Side-chain substitutions in a minibinder against a response regulator receiver domain

The target was a response regulator receiver domain-containing protein from unclassified Hyphomicrobiales, and the starting design was a 67-residue minibinder. All structures and binding outcomes described here were predicted by computation, not measured.

Target sequence: MAIPSSASSQSAHIMGNVENRTICVVKDDPFLRLESVCLLEEAGFPVAGFASSERALAYVDHHAEEICLVVAELSYPSELTGLQLARRVAAKWPWIKVAAVSDSESCQISENVIVMTRPWLPTELLAHAFKASRGEA

Starting design: GFEEFYERLKKRLRKYLESKKLKGDDDDDDDDEFDFNISEEDMEKFLKRMEERFKEYEEIFEFLKKN

Backbone model:
């Protein structure tokens, strides 16, 4: 029975990859979503993209230890579900940095959530991704 | 750089559009289902706006090379 080789290979792989780098992108606009996904992948990040808050939350619930950042950009009327997702993720998984895009007037979210207003720059997304992957505030 | 990013994005957008024709699956939300008129023309308009922002993307890719 060759237990040691199987266990060591799988354990090393899991520990090396699970912690810290996956970015969850939640955007209902497919062009903006795929642009963000491609940009983040170009920067070297694993990315999971979703069109709805409900599917993103389910993914986070099952993969939280792999995720460092959740970015939510949903258009009206789903914008409120994006803010609710951001609050929920920040409260339940405090190591996950959360960014939400909102129109400027209703940006009253917890201290743990980064609020970006439209228009935002691709450089802002990348800056948050690098900070989150390094565990920075 | 930008040209490689643009071509990769274009390929993925085309795959997305083809997936909508064949499947209309759970990967896409109900909101996408209601806006299933997403066409190659819409994709081309989006890509053209990206080309107009070429300098911004080039600055990003120069930053990524250094970091």
């Amino acid at each position: 029975m060759a237990i040691p080789s199987s266990a060591s290979s799988q354990s090393a792989h899991i520990m090396g990859n699970v912690e810290n780098r996956t970015i969850c992108v939640v955007k209902d606009d497919p062009f903006l979503r795929l642009e963000s996904v491609c940009l983040l992948e170009e920067a070297g990040f694993p990315v999971a993209g979703f069109a709805s808050s409900e599917r993103a939350l389910a993914y986070v619930d099952h993969h939280a230890e792999e995720i460092c950042l959740v970015v939510a950009e949903l258009s009206y009327p789903s914008e409120l579900t994006g803010l609710q997702l951001a609050r929920r993720v920040a409260a339940k998984w405090p190591w996950i940095k959360v960014a939400a895009v909102s129109d400027s007037e209703s940006c009253q979210i917890s201290e743990n959530v980064i609020v970006m207003t439209r228009p935002w720059l691709p450089t802002e997304l990348l800056a948050h991704a690098f900070k989150a992957s390094r565990g920075e505030a | 750089g930008f040209e490689e990013f643009y071509e990769r994005l274009k390929k993925r957008l085309r795959k997305y559009l083809e997936s909508k024709k064949l499947k209309g699956d759970d990967d896409d939300d109900d909101d996408d289902e209601f806006d299933f008129n997403i066409s190659e023309e819409d994709m081309e308009k989006f890509l053209k706006r990206m080309e107009e922002r070429f300098k911004e993307y080039e600055e990003i890719f120069e930053f990524l090379k250094k970091n």

The binder laid two helices across a largely helical face of the target. From the first, F5, L9, L13 and Y16 covered the target's P30, F31, L34, E35, C38 and L39, while R8 and R12 formed salt bridges with its E42 and E41, respectively. From the second, I38, D42, M43 and F46 gathered around the target's F31. Farther along, the binder's Y57 hydrogen-bonded to the target's E35, F61 lay against its E42, and I60 and L64 covered a patch formed by its A43, P122, T123, L126 and F130.

Each round altered the best design so far, called the reference. Substitutions always refer to the binder.

Round 1. Following E4R/N67Q, predicted binding to the target was enhanced. E4 had made no lasting contact, whereas R4 formed a salt bridge with the target's E42, which also gained a hydrogen bond from the backbone of the binder's G1. Position 67 stayed free of the target. Reversing a charge beside an acidic residue plausibly helped, although the substitutions were not tested separately. This variant became the reference.

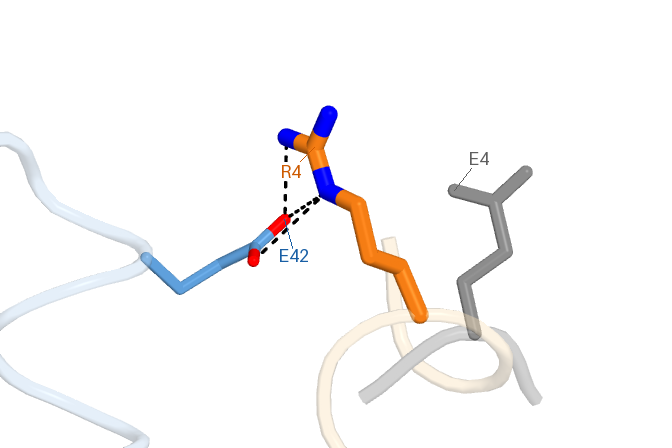
E4R beside the target's E42, with the old side chain in gray, the new one in orange and target residues in blue. These views use one predicted model apiece and draw its polar contacts as dashes; the text follows the consensus of the predictions, so the two can differ.

Round 2. Bearing R4D/D32Y, the binder was predicted to bind less strongly. Aspartate gave up the salt bridge to the target's E42, and neither residue at position 32 engaged the target. Returning a negative charge to an acidic neighborhood was the likelier cause, and the reference was kept.

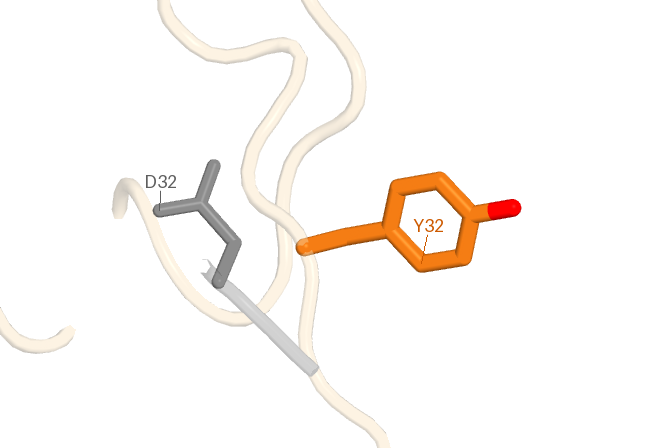
D32Y, with the old binder laid onto the new pose and no target residue close enough to draw.

Round 3. By the model's reckoning, F34M/M43Y/E56I was a weaker binder than the reference. F34 had rested against the target's Y76, a contact that methionine lost. Y43 met the target's F31 more fully than M43 had, and I56, like E56, only grazed its P122. The lost aromatic pairing may have outweighed any gain, and the variant was dropped.

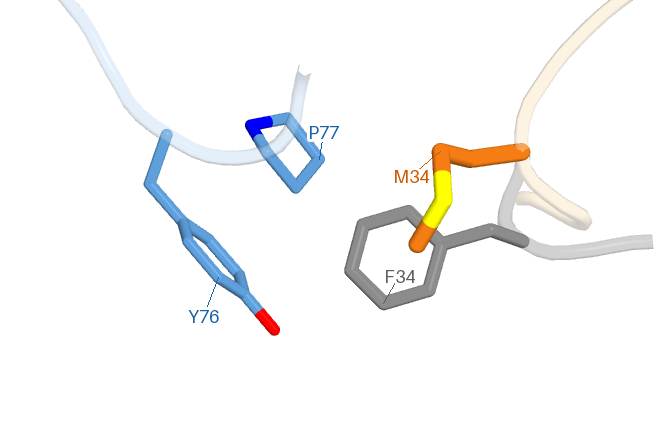
F34M near the target's Y76 and P77.

Round 4. Following L13D/D42E, predicted binding fell sharply, and the binder could no longer be placed reliably. L13 had covered the target's F31 and L34, and the binder's D42 had also touched F31. Burying a carboxylate at position 13 against such nonpolar residues would be costly, though D42E may have contributed.

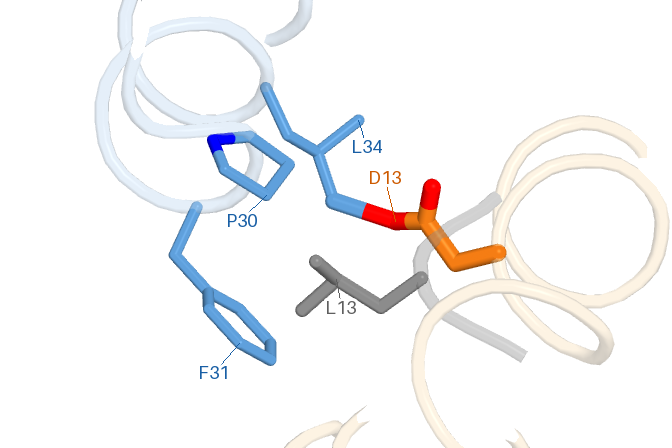
L13D with the target's P30, F31 and L34.

Round 5. With F5I/F46E, the binder was expected to bind far less strongly, and no dependable complex emerged. F5 had covered the target's C38 and L39, and F46 its F31 and E35. Isoleucine has a shorter reach than phenylalanine, and glutamate at 46 would face the like-charged E35, so either could have been responsible.

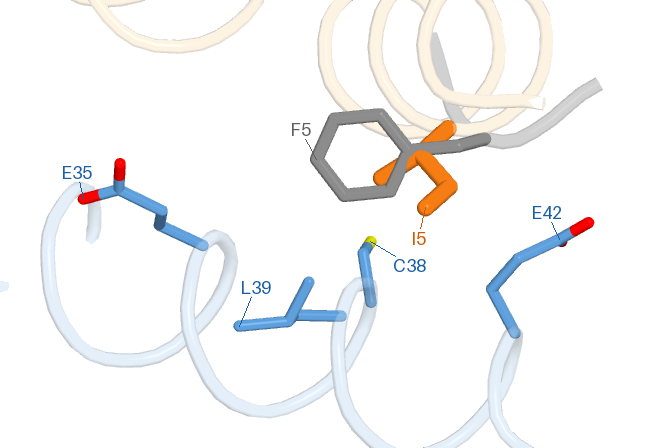
F5I with the target's E35, C38, L39 and E42.

Round 6. The model rated G1T/F5V/Q67L a much weaker binder than the reference and left its position uncertain. Q67 had been free of the target, and G1 had bonded to the target's E42 only through its backbone. Suspicion therefore fell mainly on valine, probably too short to replace F5 over the target's C38 and L39.

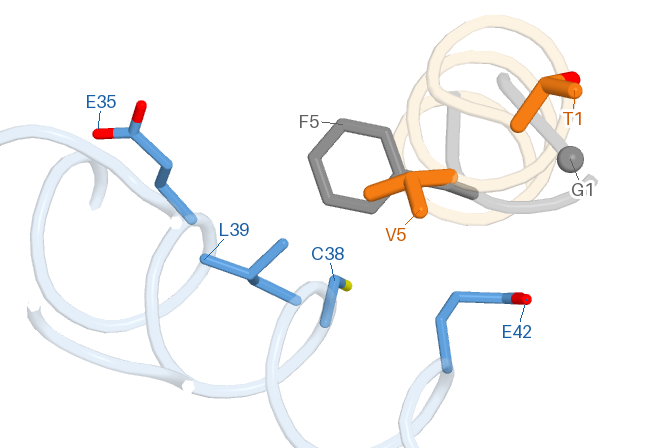
F5V and G1T with the target's E35, C38, L39 and E42.

Round 7. After F34Y/F46H/E56Y, predicted binding was greatly reduced. Y34 lost the contact with the target's Y76, and H46 kept its F31 but let go of E35. Y56 reached the target's L121, and the binder's F63 and Q67 met its F130, yet these gains did not compensate. The contacts did not clearly explain so large a decline, and the reference stood.

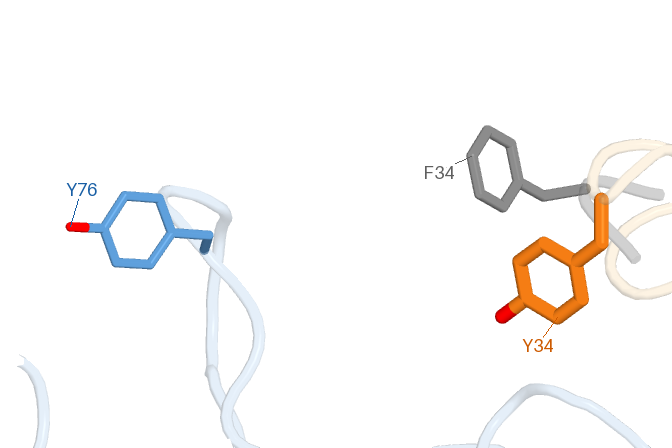
F34Y beside the target's Y76.

Round 8. Carrying F5W/L9W/L13V, the binder was predicted to bind much less strongly and had no well-defined placement. The original residues had formed a continuous strip over the target's F31, L34, E35, C38 and L39. Tryptophans on neighboring turns probably crowded this strip, while valine may have left a gap. Hydrophobic character alone was evidently not enough.

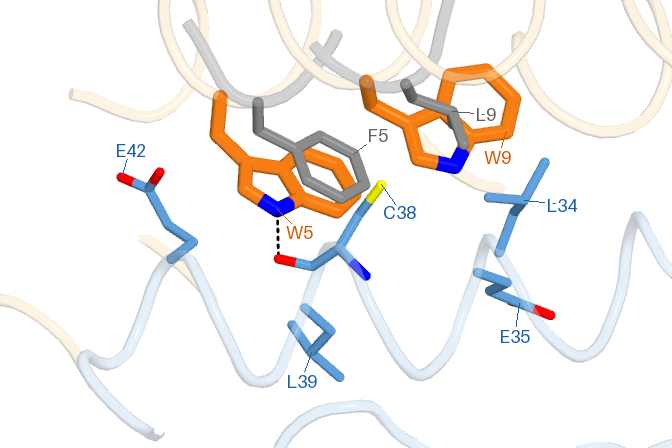
F5W and L9W with the target's L34, E35, C38, L39 and E42.

Round 9. By the model's reckoning, G24A/I60A was a stronger binder than the reference. A60 kept isoleucine's contacts with the target's P122 and T123 and added a backbone hydrogen bond to T123, while the binder's E56 settled against L121 and P122. The smaller side chain may have let the helix approach more closely. Position 24 remained off the interface, but alanine could have steadied the first helix. Both substitutions entered the reference.

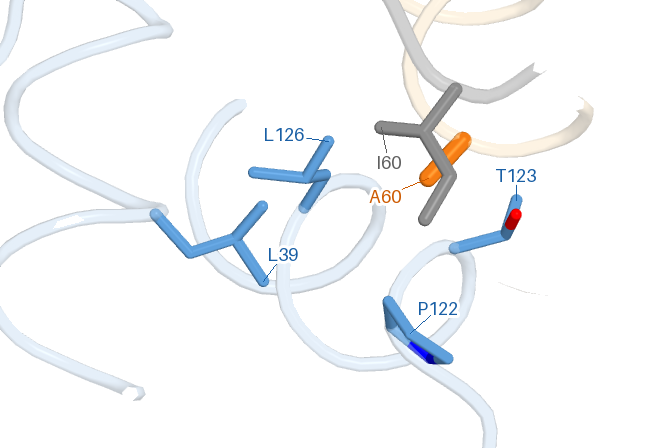
I60A with the target's L39, P122, T123 and L126.

Round 10. Following F5M/F46H, predicted binding was essentially unaltered. M5 retained the target's C38 and L39 and also reached E35, suggesting that a long, flexible side chain could stand in for the ring here. H46 stayed against the target's F31 and exchanged packing on E35 for a hydrogen bond. With no clear gain, neither was adopted.

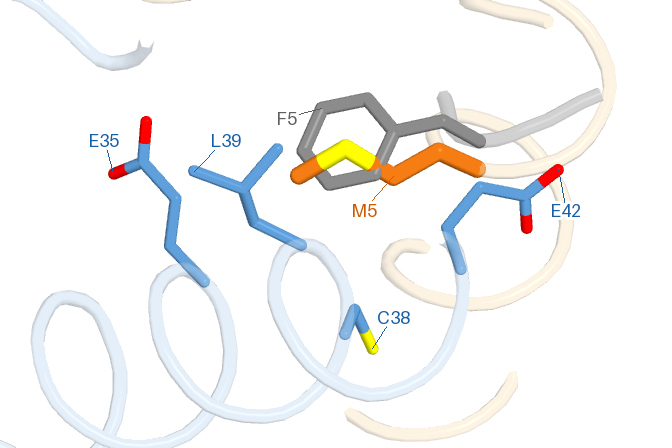
F5M with the target's E35, C38, L39 and E42.

Round 11. Bearing F5M/L13I/M43A, the binder had about the same computed binding strength. M5 covered the target's C38, L39 and E42. I13 held on to the target's F31 but lost L34, and A43 still touched F31 despite its small size. The nonpolar cover seemed largely preserved, and the reference did not change.

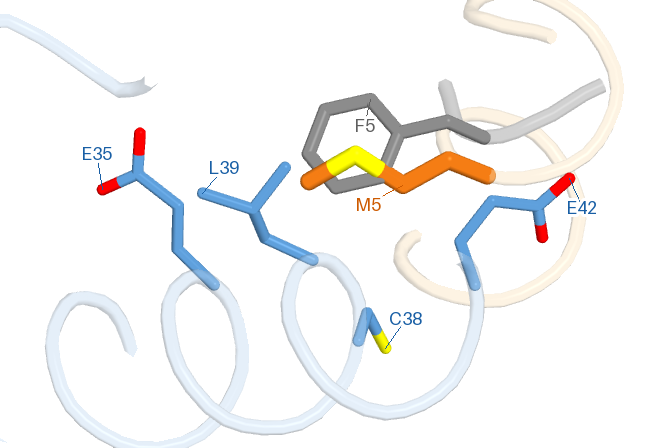
F5M beside the target's E35, C38, L39 and E42.

Round 12. In the model, F46H/Y57F was about as good a binder as the reference. H46 kept only the target's F31. F57 stayed on its P122 but lost L39 and, lacking a hydroxyl, the hydrogen bond to E35. That bond therefore appeared dispensable in this setting, but the variant was not carried forward.

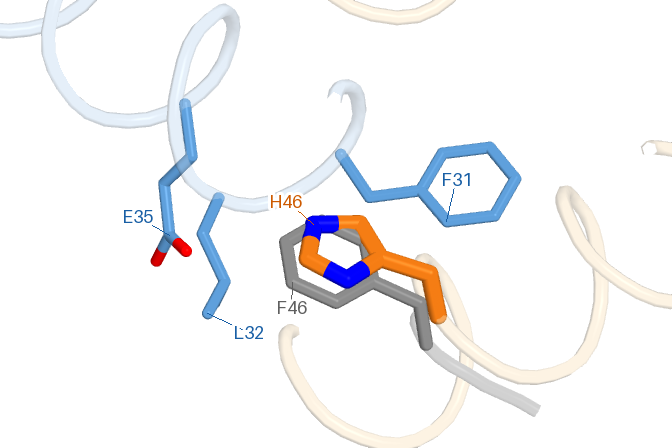
F46H with the target's F31, L32 and E35.

Round 13. With F5M/Y57F, predicted binding dropped steeply, leaving no trustworthy model of the complex. Each substitution had been tolerated in other company. F5 and Y57 had both touched the target's L39, so changing them together may have loosened a shared region, but the contacts could not establish this.

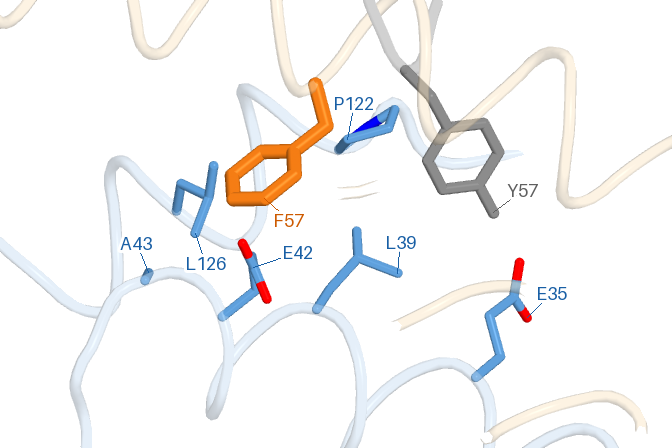
Y57F with the target's E35, L39, E42, A43, P122 and L126.

Round 14. Bearing F5M/F46H/Y57F, the binder was predicted to bind far less strongly and could not be docked with confidence. Adding histidine, which had hydrogen-bonded to the target's E35 in round 10, did not rescue the previous pair. Altering several residues around the target's E35 and L39 at once may have been too much for this reference.

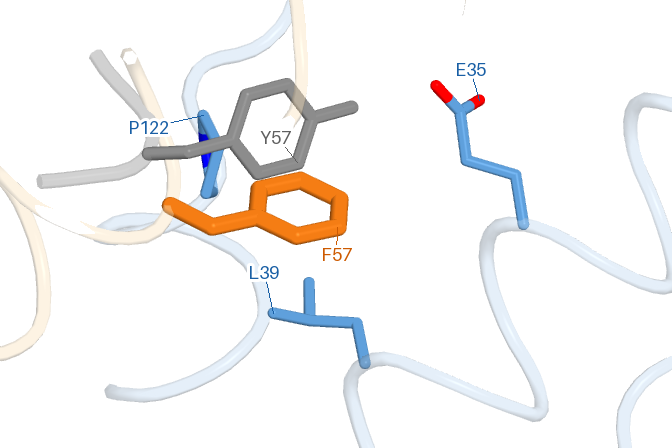
Y57F with the target's E35, L39 and P122.

Round 15. The model judged R53V/L64W a far weaker binder than the reference, with no settled position. R53 had formed a salt bridge with the target's E35 and a hydrogen bond to the backbone of its W120, neither of which valine's side chain can make. L64 had sat against the target's A43 and F130, where tryptophan may have been too bulky. The two effects could not be separated.

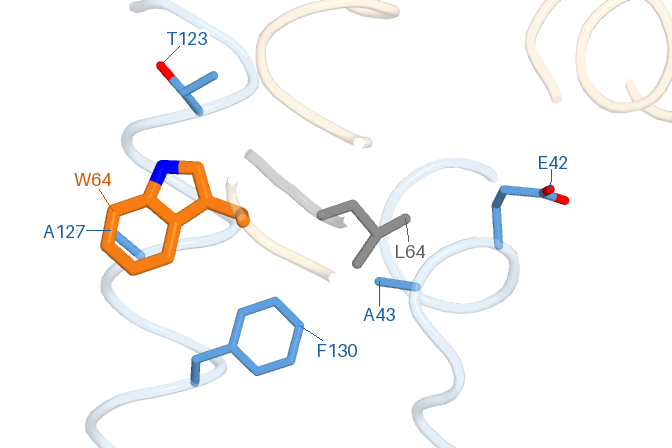
L64W with the target's E42, A43, T123, A127 and F130.

Round 16. Following Y16M/D42A/R53V, predicted binding was severely reduced, and the arrangement of the complex was unresolved. Y16 had covered the target's P30 and L34, and the binder's D42 had touched its F31. Valine again removed the polar side chain that had reached the target's E35 and W120. Its recurrence cast suspicion on R53V without isolating it.

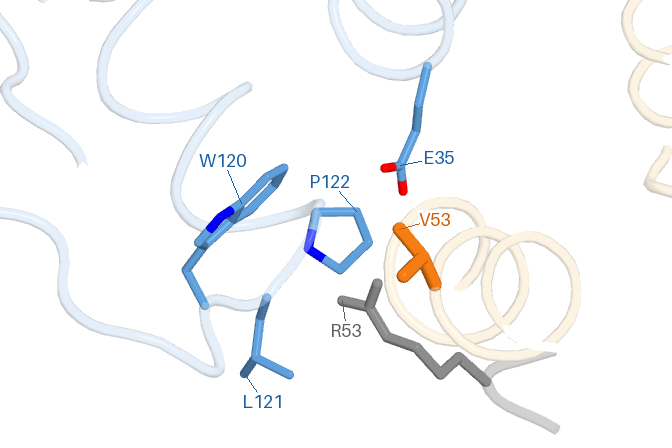
R53V with the target's E35, W120, L121 and P122, the variant laid onto the earlier design's pose.

Round 17. Carrying F5M/D42T/E56Q, the binder was expected to bind much more weakly, and its placement was unreliable. The binder's D42 had adjoined the target's F31, and E56 its L121 and P122. Since F5M had sometimes been tolerated and E56Q was conservative, D42T was a plausible cause, though the contacts did not show why aspartate should matter.

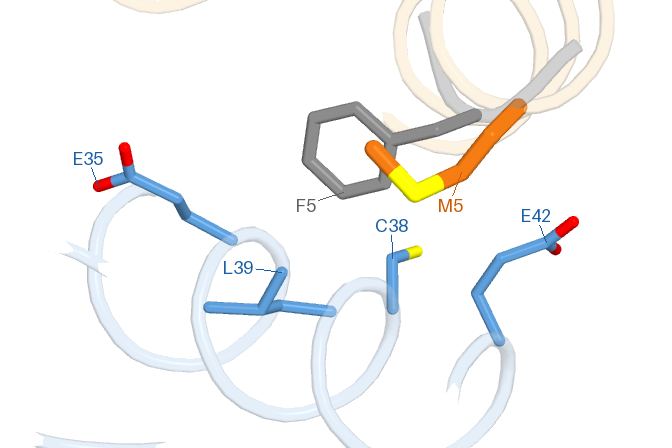
F5M near the target's E35, C38, L39 and E42.

Round 18. By the model's reckoning, L13I/M43A/L64A was a stronger binder than the reference. I13 and A43 both touched the target's F31, and A64 kept its F130, although the former contacts with its L34 and A43 lapsed. The binder's R4 and F5 gained packing against the target's E42, while R53 lost its salt bridge to E35. Because L13I/M43A had been neutral alongside F5M, a closer fit allowed by L64A was an attractive but unproven explanation. This variant became the reference.

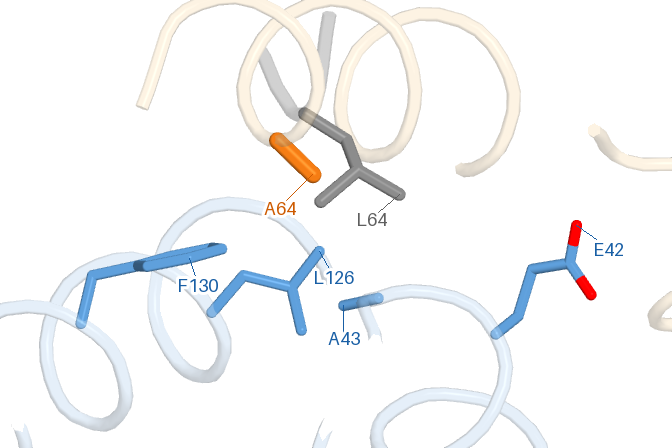
L64A with the target's E42, A43, L126 and F130.

Round 19. Following F5M/F36P/Y57F, predicted binding was about unchanged. M5 kept the target's C38, L39 and E42 and added E35. F57 traded the hydrogen bond to E35 for packing, the binder's R53 regained its salt bridge there, and position 36 stayed clear of the target. The pair that had fared badly in round 13 was thus tolerated here, suggesting that its effect depended on the surrounding sequence. The reference was retained.

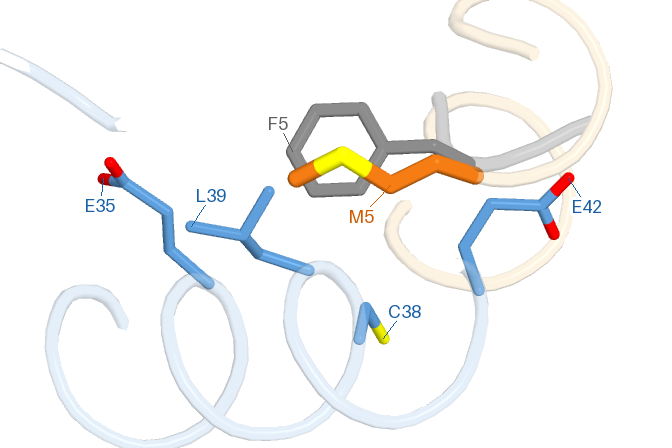
F5M shown with the target's E35, C38, L39 and E42.

The best design was that of round 18, carrying E4R/L13I/G24A/M43A/I60A/L64A/N67Q. It was predicted to bind far better than the starting design, and its interface was modelled with confidence.

Final design: GFERFYERLKKRIRKYLESKKLKADDDDDDDDEFDFNISEEDAEKFLKRMEERFKEYEEAFEFAKKQ

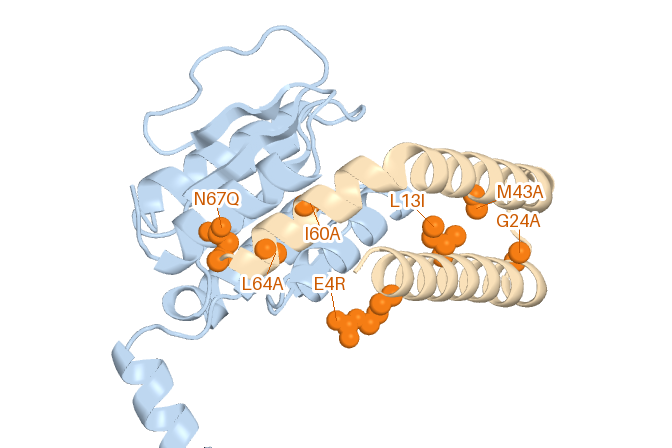
The whole final complex, with the target in pale blue, the binder in pale orange and side chains that differ from the start as orange spheres.

For this target, the predictions favored a well-fitted nonpolar strip edged with positive charge. The binder's R4, R8 and R12 paired with the target's acidic E41 and E42. Beside them, F5, L9, leucine or isoleucine at 13, and Y16 covered the target's helix from P30 to L39. Position 5 suited phenylalanine, and methionine only in some combinations. On the second helix, the favored designs had rings at 46 and 57, facing the target's F31, E35 and P122, with F61 against its L39 and E42. Alanine suited 43, 60 and 64, the latter two joining F63 along the target's P122 to F130 surface.

The predictions argued against acidic residues at binder positions 4, 13 and 46, short branched residues at 5, and tryptophan at 5, 9 or 64. They also favored leaving the binder's F34, D42 and R53 alone, even though none had a lasting target contact in the final model. Because substitutions always came in groups, these preferences remained inferences, and changes tolerated in one combination were not always tolerated in another.